# Fitting a minibinder to the surface of PhnH

The binder covers a patch of PhnH, a subunit of alpha-D-ribose 1-methylphosphonate 5-triphosphate synthase, where a helix presents phenylalanine and leucine side chains among loops rich in charged residues and backbone groups. The 82-residue minibinder meets this surface with its first helix and several strands. All structures and effects on binding described here are computational predictions, not laboratory measurements.

Target sequence: MTTAFSSPAAPPSEAAQRDQRVFRVLLRALSYPGRVVLLPALPSAPAPLCPALAGLLLGLLDLEAGLWLTPALDCPPIRSFLTYRAAVQFVATPREAVLAVVDDPAGLPPLDAFHPGEPACPERSTTVLLRVPALAGGPAVALRGPGIEATATVAPRVPYGFWDQWARNHARYPLGIDIIMTDGVGLVGLPRSVGRE

Starting binder: MIELPGFSYPNVDIRLFETPDRNIRVEVRGKDGRSIVVTFDPRKNRGKRLKQIIAIVQSGPEVKDLDEMRALVRRVTADLLQ

A model of the two together, with the target as the first chain:
């Protein structure tokens, strides 16, 4: 009889463990759209970049990510913070973005300004990390799509006209962008496959 | 392996696992019991890997059978085929 032992691998660094926890939270939020998923504890970042956006961003950055920062975040302290911690390629326009970070819905470009991906490479589309004032208390909408059993009601505080823009984005499926909304504590995922009922 | 949330659709079931070495294993099982397995290393290209996994998961309601899912998985993960 053979007894199998798992040799313990060297534990990943604290930062790597944190990035993996963030990855799992993101996977959950996009797999179960409309559910609020709690973020783990995340380190501070230079204002006005909140810890939630910073942690999500660091969890997703790699050598191939073009990063667009909304103008309110595009300043030397934030760029230095990200460059010191990740391989990042800053891009000048939303269209070039693989990742986009928006700290306030008032600064959110039209959704069609981002990159909707390509048929051969749907993962090229822009993922938008959007901080909102609250994940509740805005106009309520019912969502339907993969990962939702019947419907899911969400009420994030988003700008007027946001849901009409989202409907146009969803209509481009399998192309389109994905949005991750955070209020600093939790996440709600809004993948392109999910639409307003 | 640690199982993550799973998805049951009319023609396929999709289950996600975290492996002991911290990879994400995606298992798609057809109604006939056959399955497809693809494993992602999220330590590199994490954003791309996330979107590939989500594309597979979100296609579940629309695929008619496991063969259609296999074709989609092959297309979505073409960069993993060396």
């Amino acid at each position: 009889m053979t007894t199998a032992f798992s040799s313990p691998a060297a534990p990943p660094s604290e930062a790597a463990q944190r990035d993996q926890r963030v990855f799992r939270v993101l996977l959950r939020a996009l797999s179960y759209p409309g559910r609020v998923v709690l973020l783990p504890a995340l380190p501070s970042a230079p204002a006005p970049l909140c810890p939630a956006l910073a942690g999500l961003l660091l969890g997703l950055l790699d050598l191939e990510a073009g990063l667009w920062l909304t103008p309110a975040l595009d300043c030397p302290p934030i760029r230095s913070f990200l460059t010191y911690r990740a391989a990042v390629q800053f891009v000048a326009t939303p269209r070039e973005a693989v990742l986009a970070v928006v700290d306030d819905p008032a600064g959110l470009p039209p959704l069609d300004a981002f990159h909707p991906g390509e048929p051969a490479c749907p993962e090229r589309s822009t993922t938008v990390l959007l901080r909102v004032p609250a994940l509740a208390g805005g106009p309520a909408v019912a969502l339907r799509g993969p990962g939702i059993e019947a419907t899911a009601t969400v009420a994030p505080r988003v700008p007027y006209g946001f849901w009409d823009q989202w409907a146009r984005n969803h209509a481009r499926y399998p192309l389109g962008i994905d949005i991750i909304m955070t209020d600093g504590v939790g996440l709600v995922g809004l993948p392109r496959s999910v639409g307003r009922e | 392996m640690i199982e993550l949330p799973g998805f049951s659709y009319p023609n396929v079931d999709i289950r996600l696992f975290e492996t002991p070495d911290r990879n994400i294993r995606v298992e798609v099982r057809g109604k006939d019991g056959r399955s497809i397995v693809v494993t992602f290393d999220p330590r590199k290209n994490r954003g791309k890997r996330l979107k590939q996994i989500i594309a597979i998961v979100q296609s579940g309601p629309e695929v008619k059978d496991l063969d259609e899912m296999r074709a989609l998985v092959r297309r979505v993960t073409a960069d993993l085929l060396q």

Replacements always refer to the binder. Each design is built on the current lead, the best sequence so far, and compared with it.

## The first helix and the loop before it

The first design is R43L+I53N. Binder R43, in the loop, grazes target Q20, while I53 in the helix rests against target L27. Predicted affinity decreases sharply. The leucine contacts target A16 and Q20, but the asparagine hardly reaches L27. A polar group probably suits this hydrophobic spot poorly, though either replacement could be responsible.

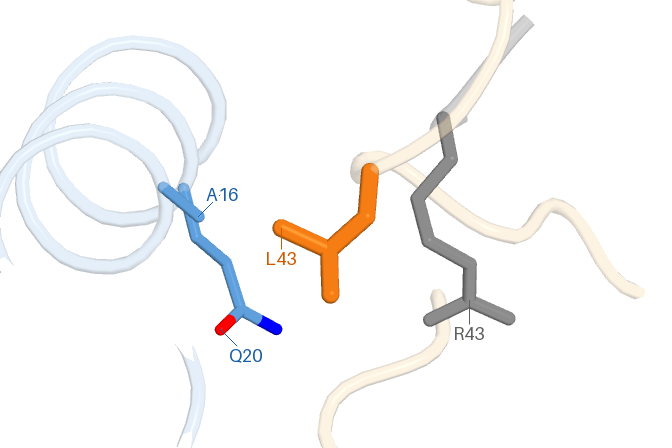
R43L beside target A16 and Q20, with the old side chain gray, the new one orange and target residues blue. The close-ups each come from a single predicted structure, whose polar contacts are dashed; the text goes by what most predictions agree on, which may be fewer bonds.

In K48P+Q58L, the original lysine forms a salt bridge with target E123, and the glutamine touches target P146 and hydrogen-bonds to S193. The predicted effect is strongly negative. The proline makes no lasting contact, and the leucine lies against target P191. Both polar interactions disappear, and proline may also distort the helix.

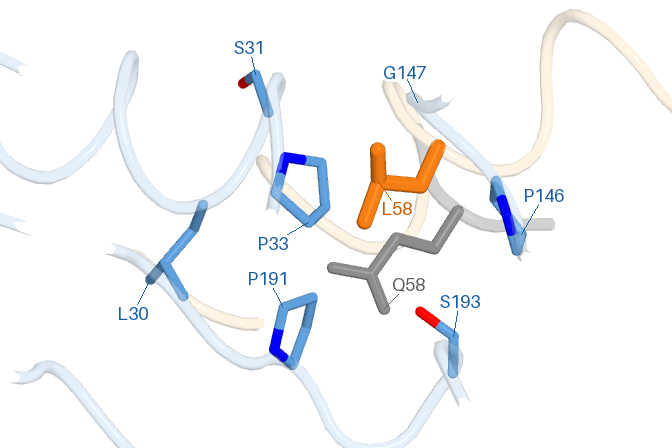
Q58L among target residues including P146, P191 and S193.

L50R+K51P changes two neighbors. Binder L50 nestles among target F23, L26, L27 and L30, while K51 hydrogen-bonds to target S125 and T127 and pairs with D178. This design underperforms badly in silico. It cannot be placed reliably on the target, so its contacts are unknown. A charge in a hydrophobic patch and a proline within a helix are both plausible causes.

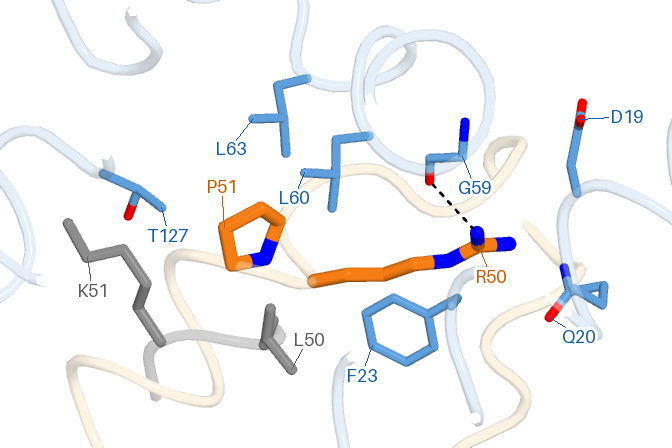
L50R+K51P with target residues including F23, L60 and T127.

## The first strand

G6S replaces a glycine that only brushes target Y32. Predicted affinity increases, and this design becomes the current lead. The serine is just as peripheral, although binder P5 now also touches target S31. The contacts explain little here; serine may steady the strand because it is less flexible than glycine.

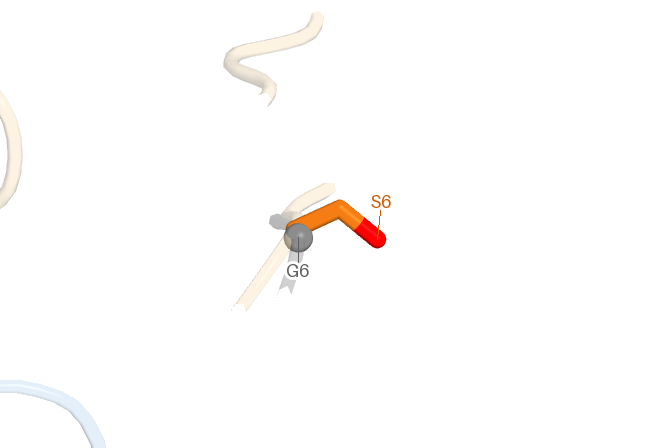
G6S, with no target residue near enough to be drawn.

## Where the helix meets the target's loops

Next comes R46F+K48H. In the current lead, binder R46 pairs with target D19 and hydrogen-bonds to the backbone of target L58 and G59, while K48 leans on target E123. The predicted effect is negative. Phenylalanine spreads over target V22, F23, L26 and L60 without the arginine's side-chain bonds, and histidine leaves E123. Binder K51 also loses several polar contacts, which may contribute, but the two replacements cannot be judged separately.

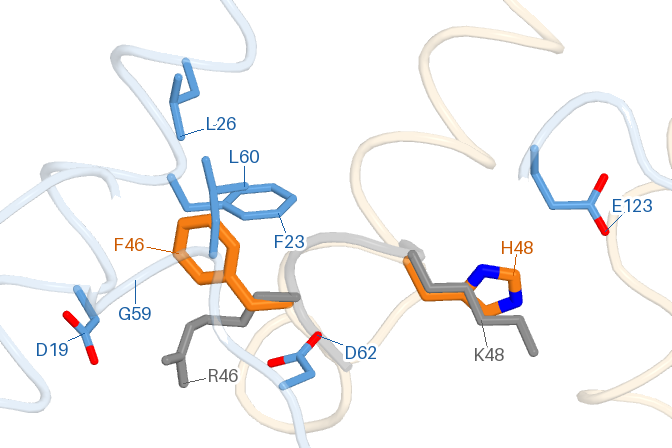
R46F+K48H with target residues including D19, F23, D62 and E123.

K51N alone shortens the side chain that reaches target S125, T127 and D178. Predicted affinity decreases steeply. Asparagine manages only a hydrogen bond to the backbone of target E123, suggesting that this polar site calls for the length and charged tip of lysine.

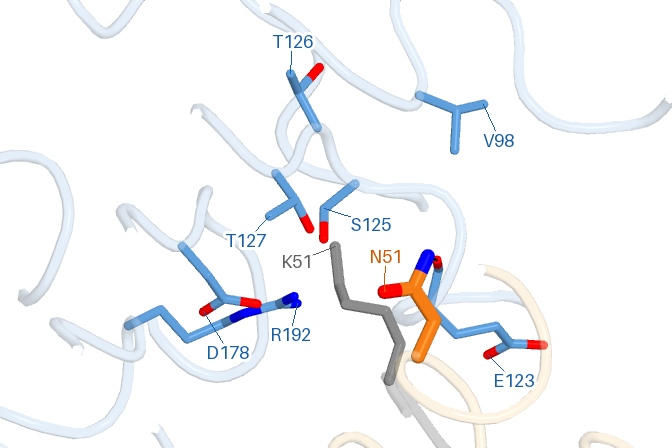
K51N with target residues including E123, S125, T127 and D178.

R46L+I54Y replaces the arginine beside target D19 and an isoleucine lying on target L27 and L30. The pair underperforms in silico. Leucine touches target F23 and L60 but gives up the polar bonds, while tyrosine reaches target P191 and bonds to the backbone of L30. Binder K51 loses a hydrogen bond to target S125, so the bulky ring may be nudging the helix, although neither replacement is tested alone.

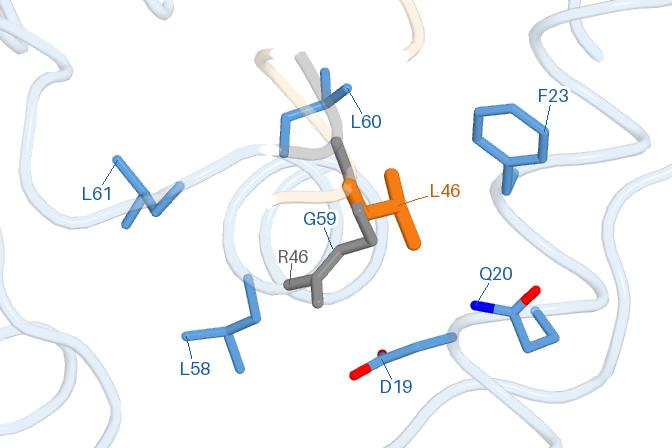
R46L with target residues including D19, F23, G59 and L60.

## The strand edge and both ends of the helix

P5I replaces a first-strand proline that sits against target S31 and Y32. The predicted effect is positive, and P5I joins G6S in the current lead. Isoleucine keeps both contacts and adds target L27. The gain could reflect that packing, or simply the removal of proline, which fits strands poorly. Binder K51 loses its salt bridge to target D178, so that pairing appears dispensable.

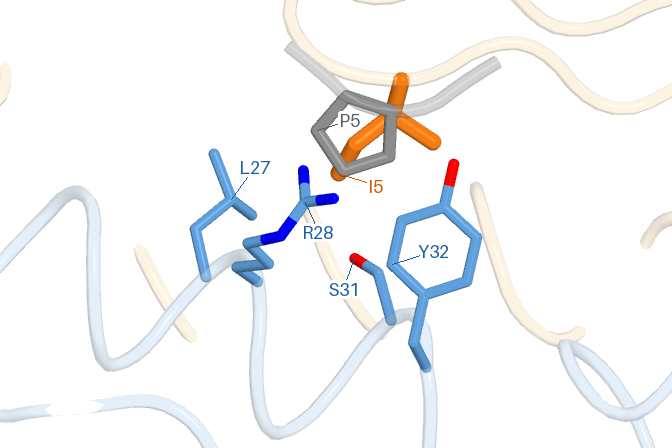
P5I beside target L27, R28, S31 and Y32.

Q58I removes the glutamine that contacts target P146 and P191 and hydrogen-bonds to S193. A large decrease in predicted affinity follows. Isoleucine instead meets target R192, with a backbone hydrogen bond to Y173, and distant binder residues lose contacts, suggesting a shifted pose. As with the design containing Q58L, losing the polar side chain may be the problem.

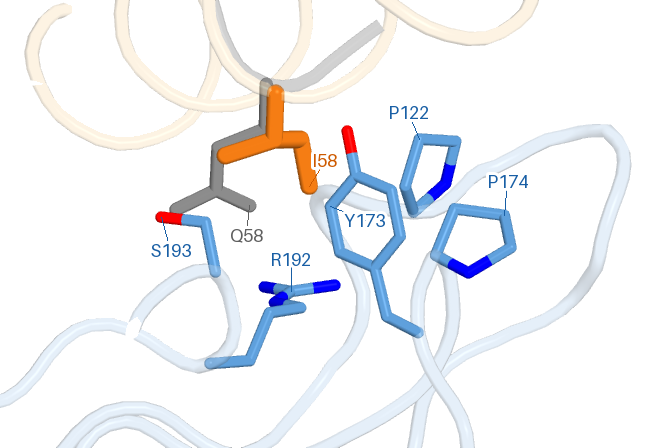
Q58I near target Y173, R192 and S193, with the old binder laid onto the new pose.

G47L+V57I enlarges two helix residues that scarcely reach the target, the glycine near target L60 and the valine near S31. The design outperforms the current lead in silico, and both replacements are carried forward. Leucine settles among target L60, V98, L99 and T127, whereas isoleucine still only skims S31. Filling that largely hydrophobic space is the likelier explanation, but no design separates the two.

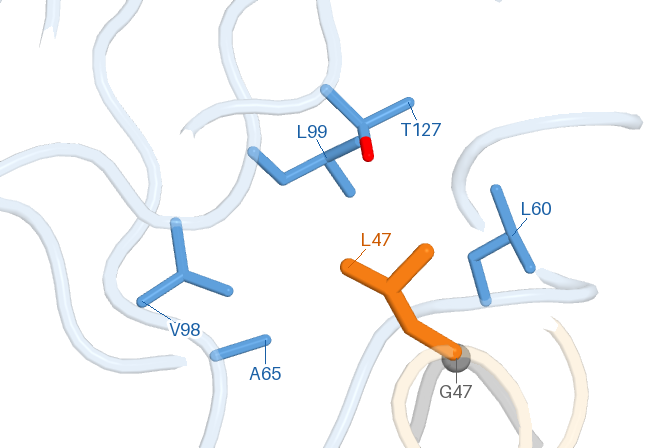
G47L among target L60, A65, V98, L99 and T127.

## The rim of the interface

F7L exchanges a first-strand ring that touches target S31, Y32 and G147. Predicted affinity is essentially unchanged, so the current lead stays. Leucine retains only Y32, while binder S6 and Y9 gain hydrogen bonds to the target that may offset the lost packing.

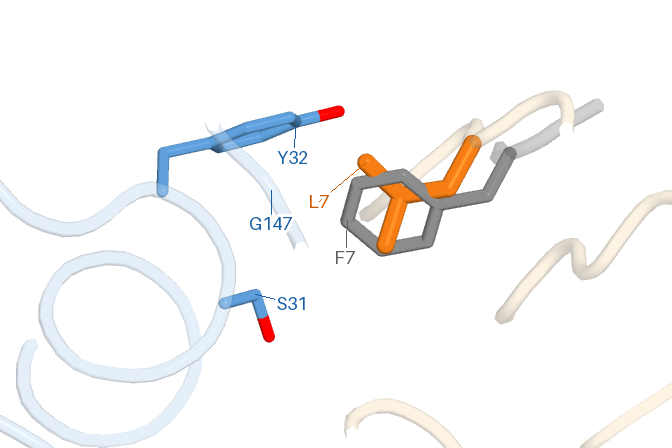
F7L beside target S31, Y32 and G147.

L72Y alters a second-helix residue with no persistent target contact. The predicted effect is neutral, and the replacement is not kept. Tyrosine just reaches target P122, which binder A55 and V76 now also touch. These peripheral contacts seem to add little.

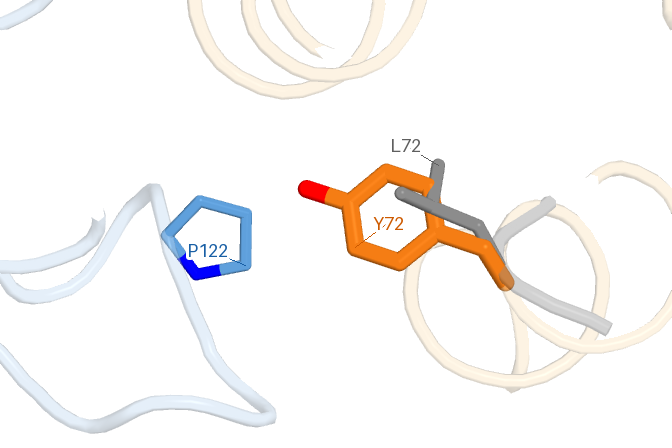
L72Y near target P122.

## Side chains around the hydrophobic patch

R46K keeps the charge of an arginine that now lies against target F23 and bonds to the backbone of target L58 and G59. The design performs about as well as the current lead in silico and is not adopted. Lysine preserves those bonds and pairs with target D19, apparently doing much the same job.

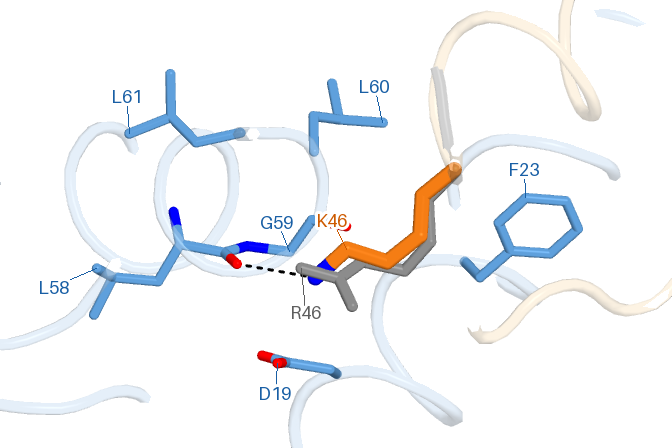
R46K with target residues including D19, L58 and G59.

R46M replaces the same backbone-binding arginine with an uncharged chain. Predicted affinity holds steady, and arginine stays. Methionine lies along target D19, F23, G59 and L60 without those hydrogen bonds. Charge therefore seems optional here, and the earlier losses with R46F and R46L may reflect their shapes or their partner replacements.

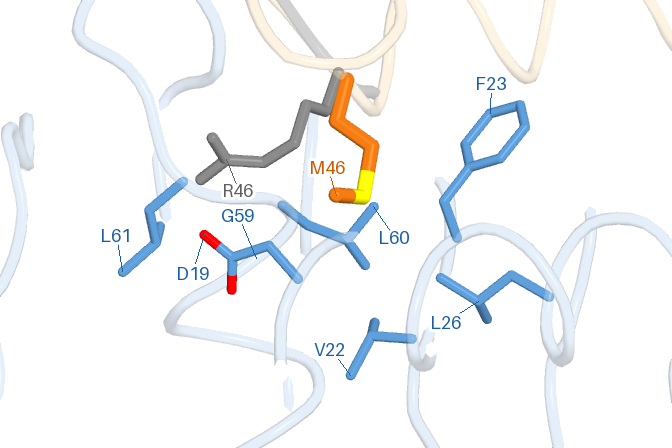
R46M with target residues including D19, F23, G59 and L60.

L47I moves the branch point of the leucine lodged among target L60, V98, L99 and T127. No appreciable change in affinity is predicted, so leucine remains. Isoleucine touches the same residues, suggesting that the site accepts either shape.

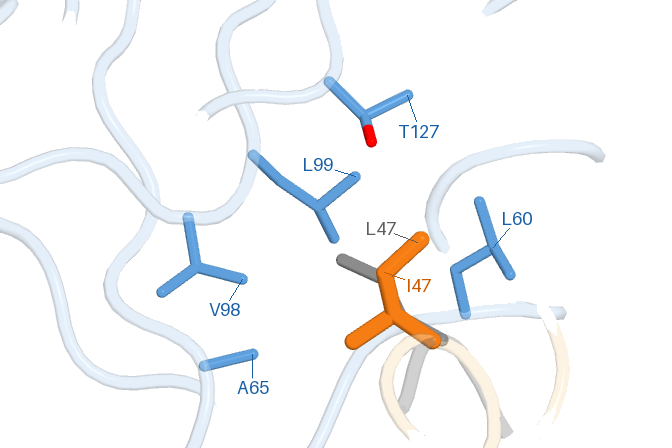
L47I among target L60, A65, V98, L99 and T127.

I5A trims the strand residue resting on target L27 and Y32. The predicted effect is negligible, and the current lead is retained. Alanine keeps only Y32, while binder S6 gains a backbone hydrogen bond to that residue and binder I53 regains target L27. The earlier benefit of P5I may thus owe more to removing proline than to adding bulk.

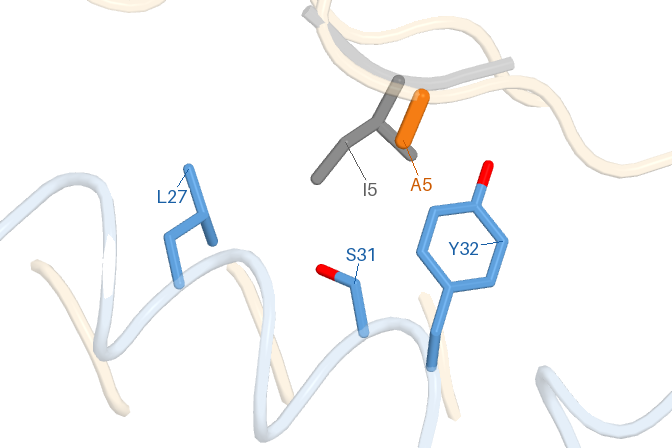
I5A beside target L27, S31 and Y32.

## The interface as a whole

The best design carries P5I+G6S+G47L+V57I. It far outperforms the starting binder in silico, and its interface is predicted with confidence.

Final binder: MIELISFSYPNVDIRLFETPDRNIRVEVRGKDGRSIVVTFDPRKNRLKRLKQIIAIIQSGPEVKDLDEMRALVRRVTADLLQ

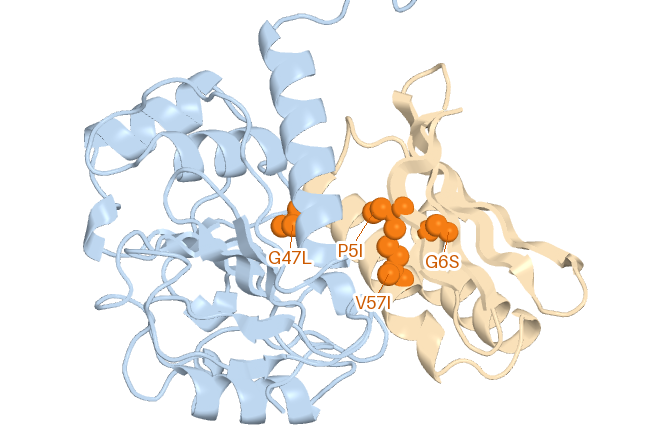
The final complex, with the target pale blue, the binder pale orange and side chains that differ from the start as orange spheres.

The predictions favor a binder helix with a hydrophobic face: L50, I53 and I54 against the target patch of F23, L26, L27 and L30, and leucine or isoleucine at position 47 toward target L60, V98 and L99. They also favor two polar residues alongside, binder K51 reaching target S125 and T127, and binder Q58 beside target S193. Position 46 accepts the long, flexible chains of arginine, lysine or methionine. On the first strand, isoleucine or alanine serves at 5, serine is preferred to glycine at 6, and phenylalanine or leucine serves at 7.

The clearest things to avoid, by prediction, are shortening binder K51 to asparagine and putting a branched hydrophobic residue at 58. Prolines within the first helix, charged or polar residues at 50 and 53, histidine at 48 and tyrosine at 54 also look unfavorable, although that evidence comes only from paired replacements.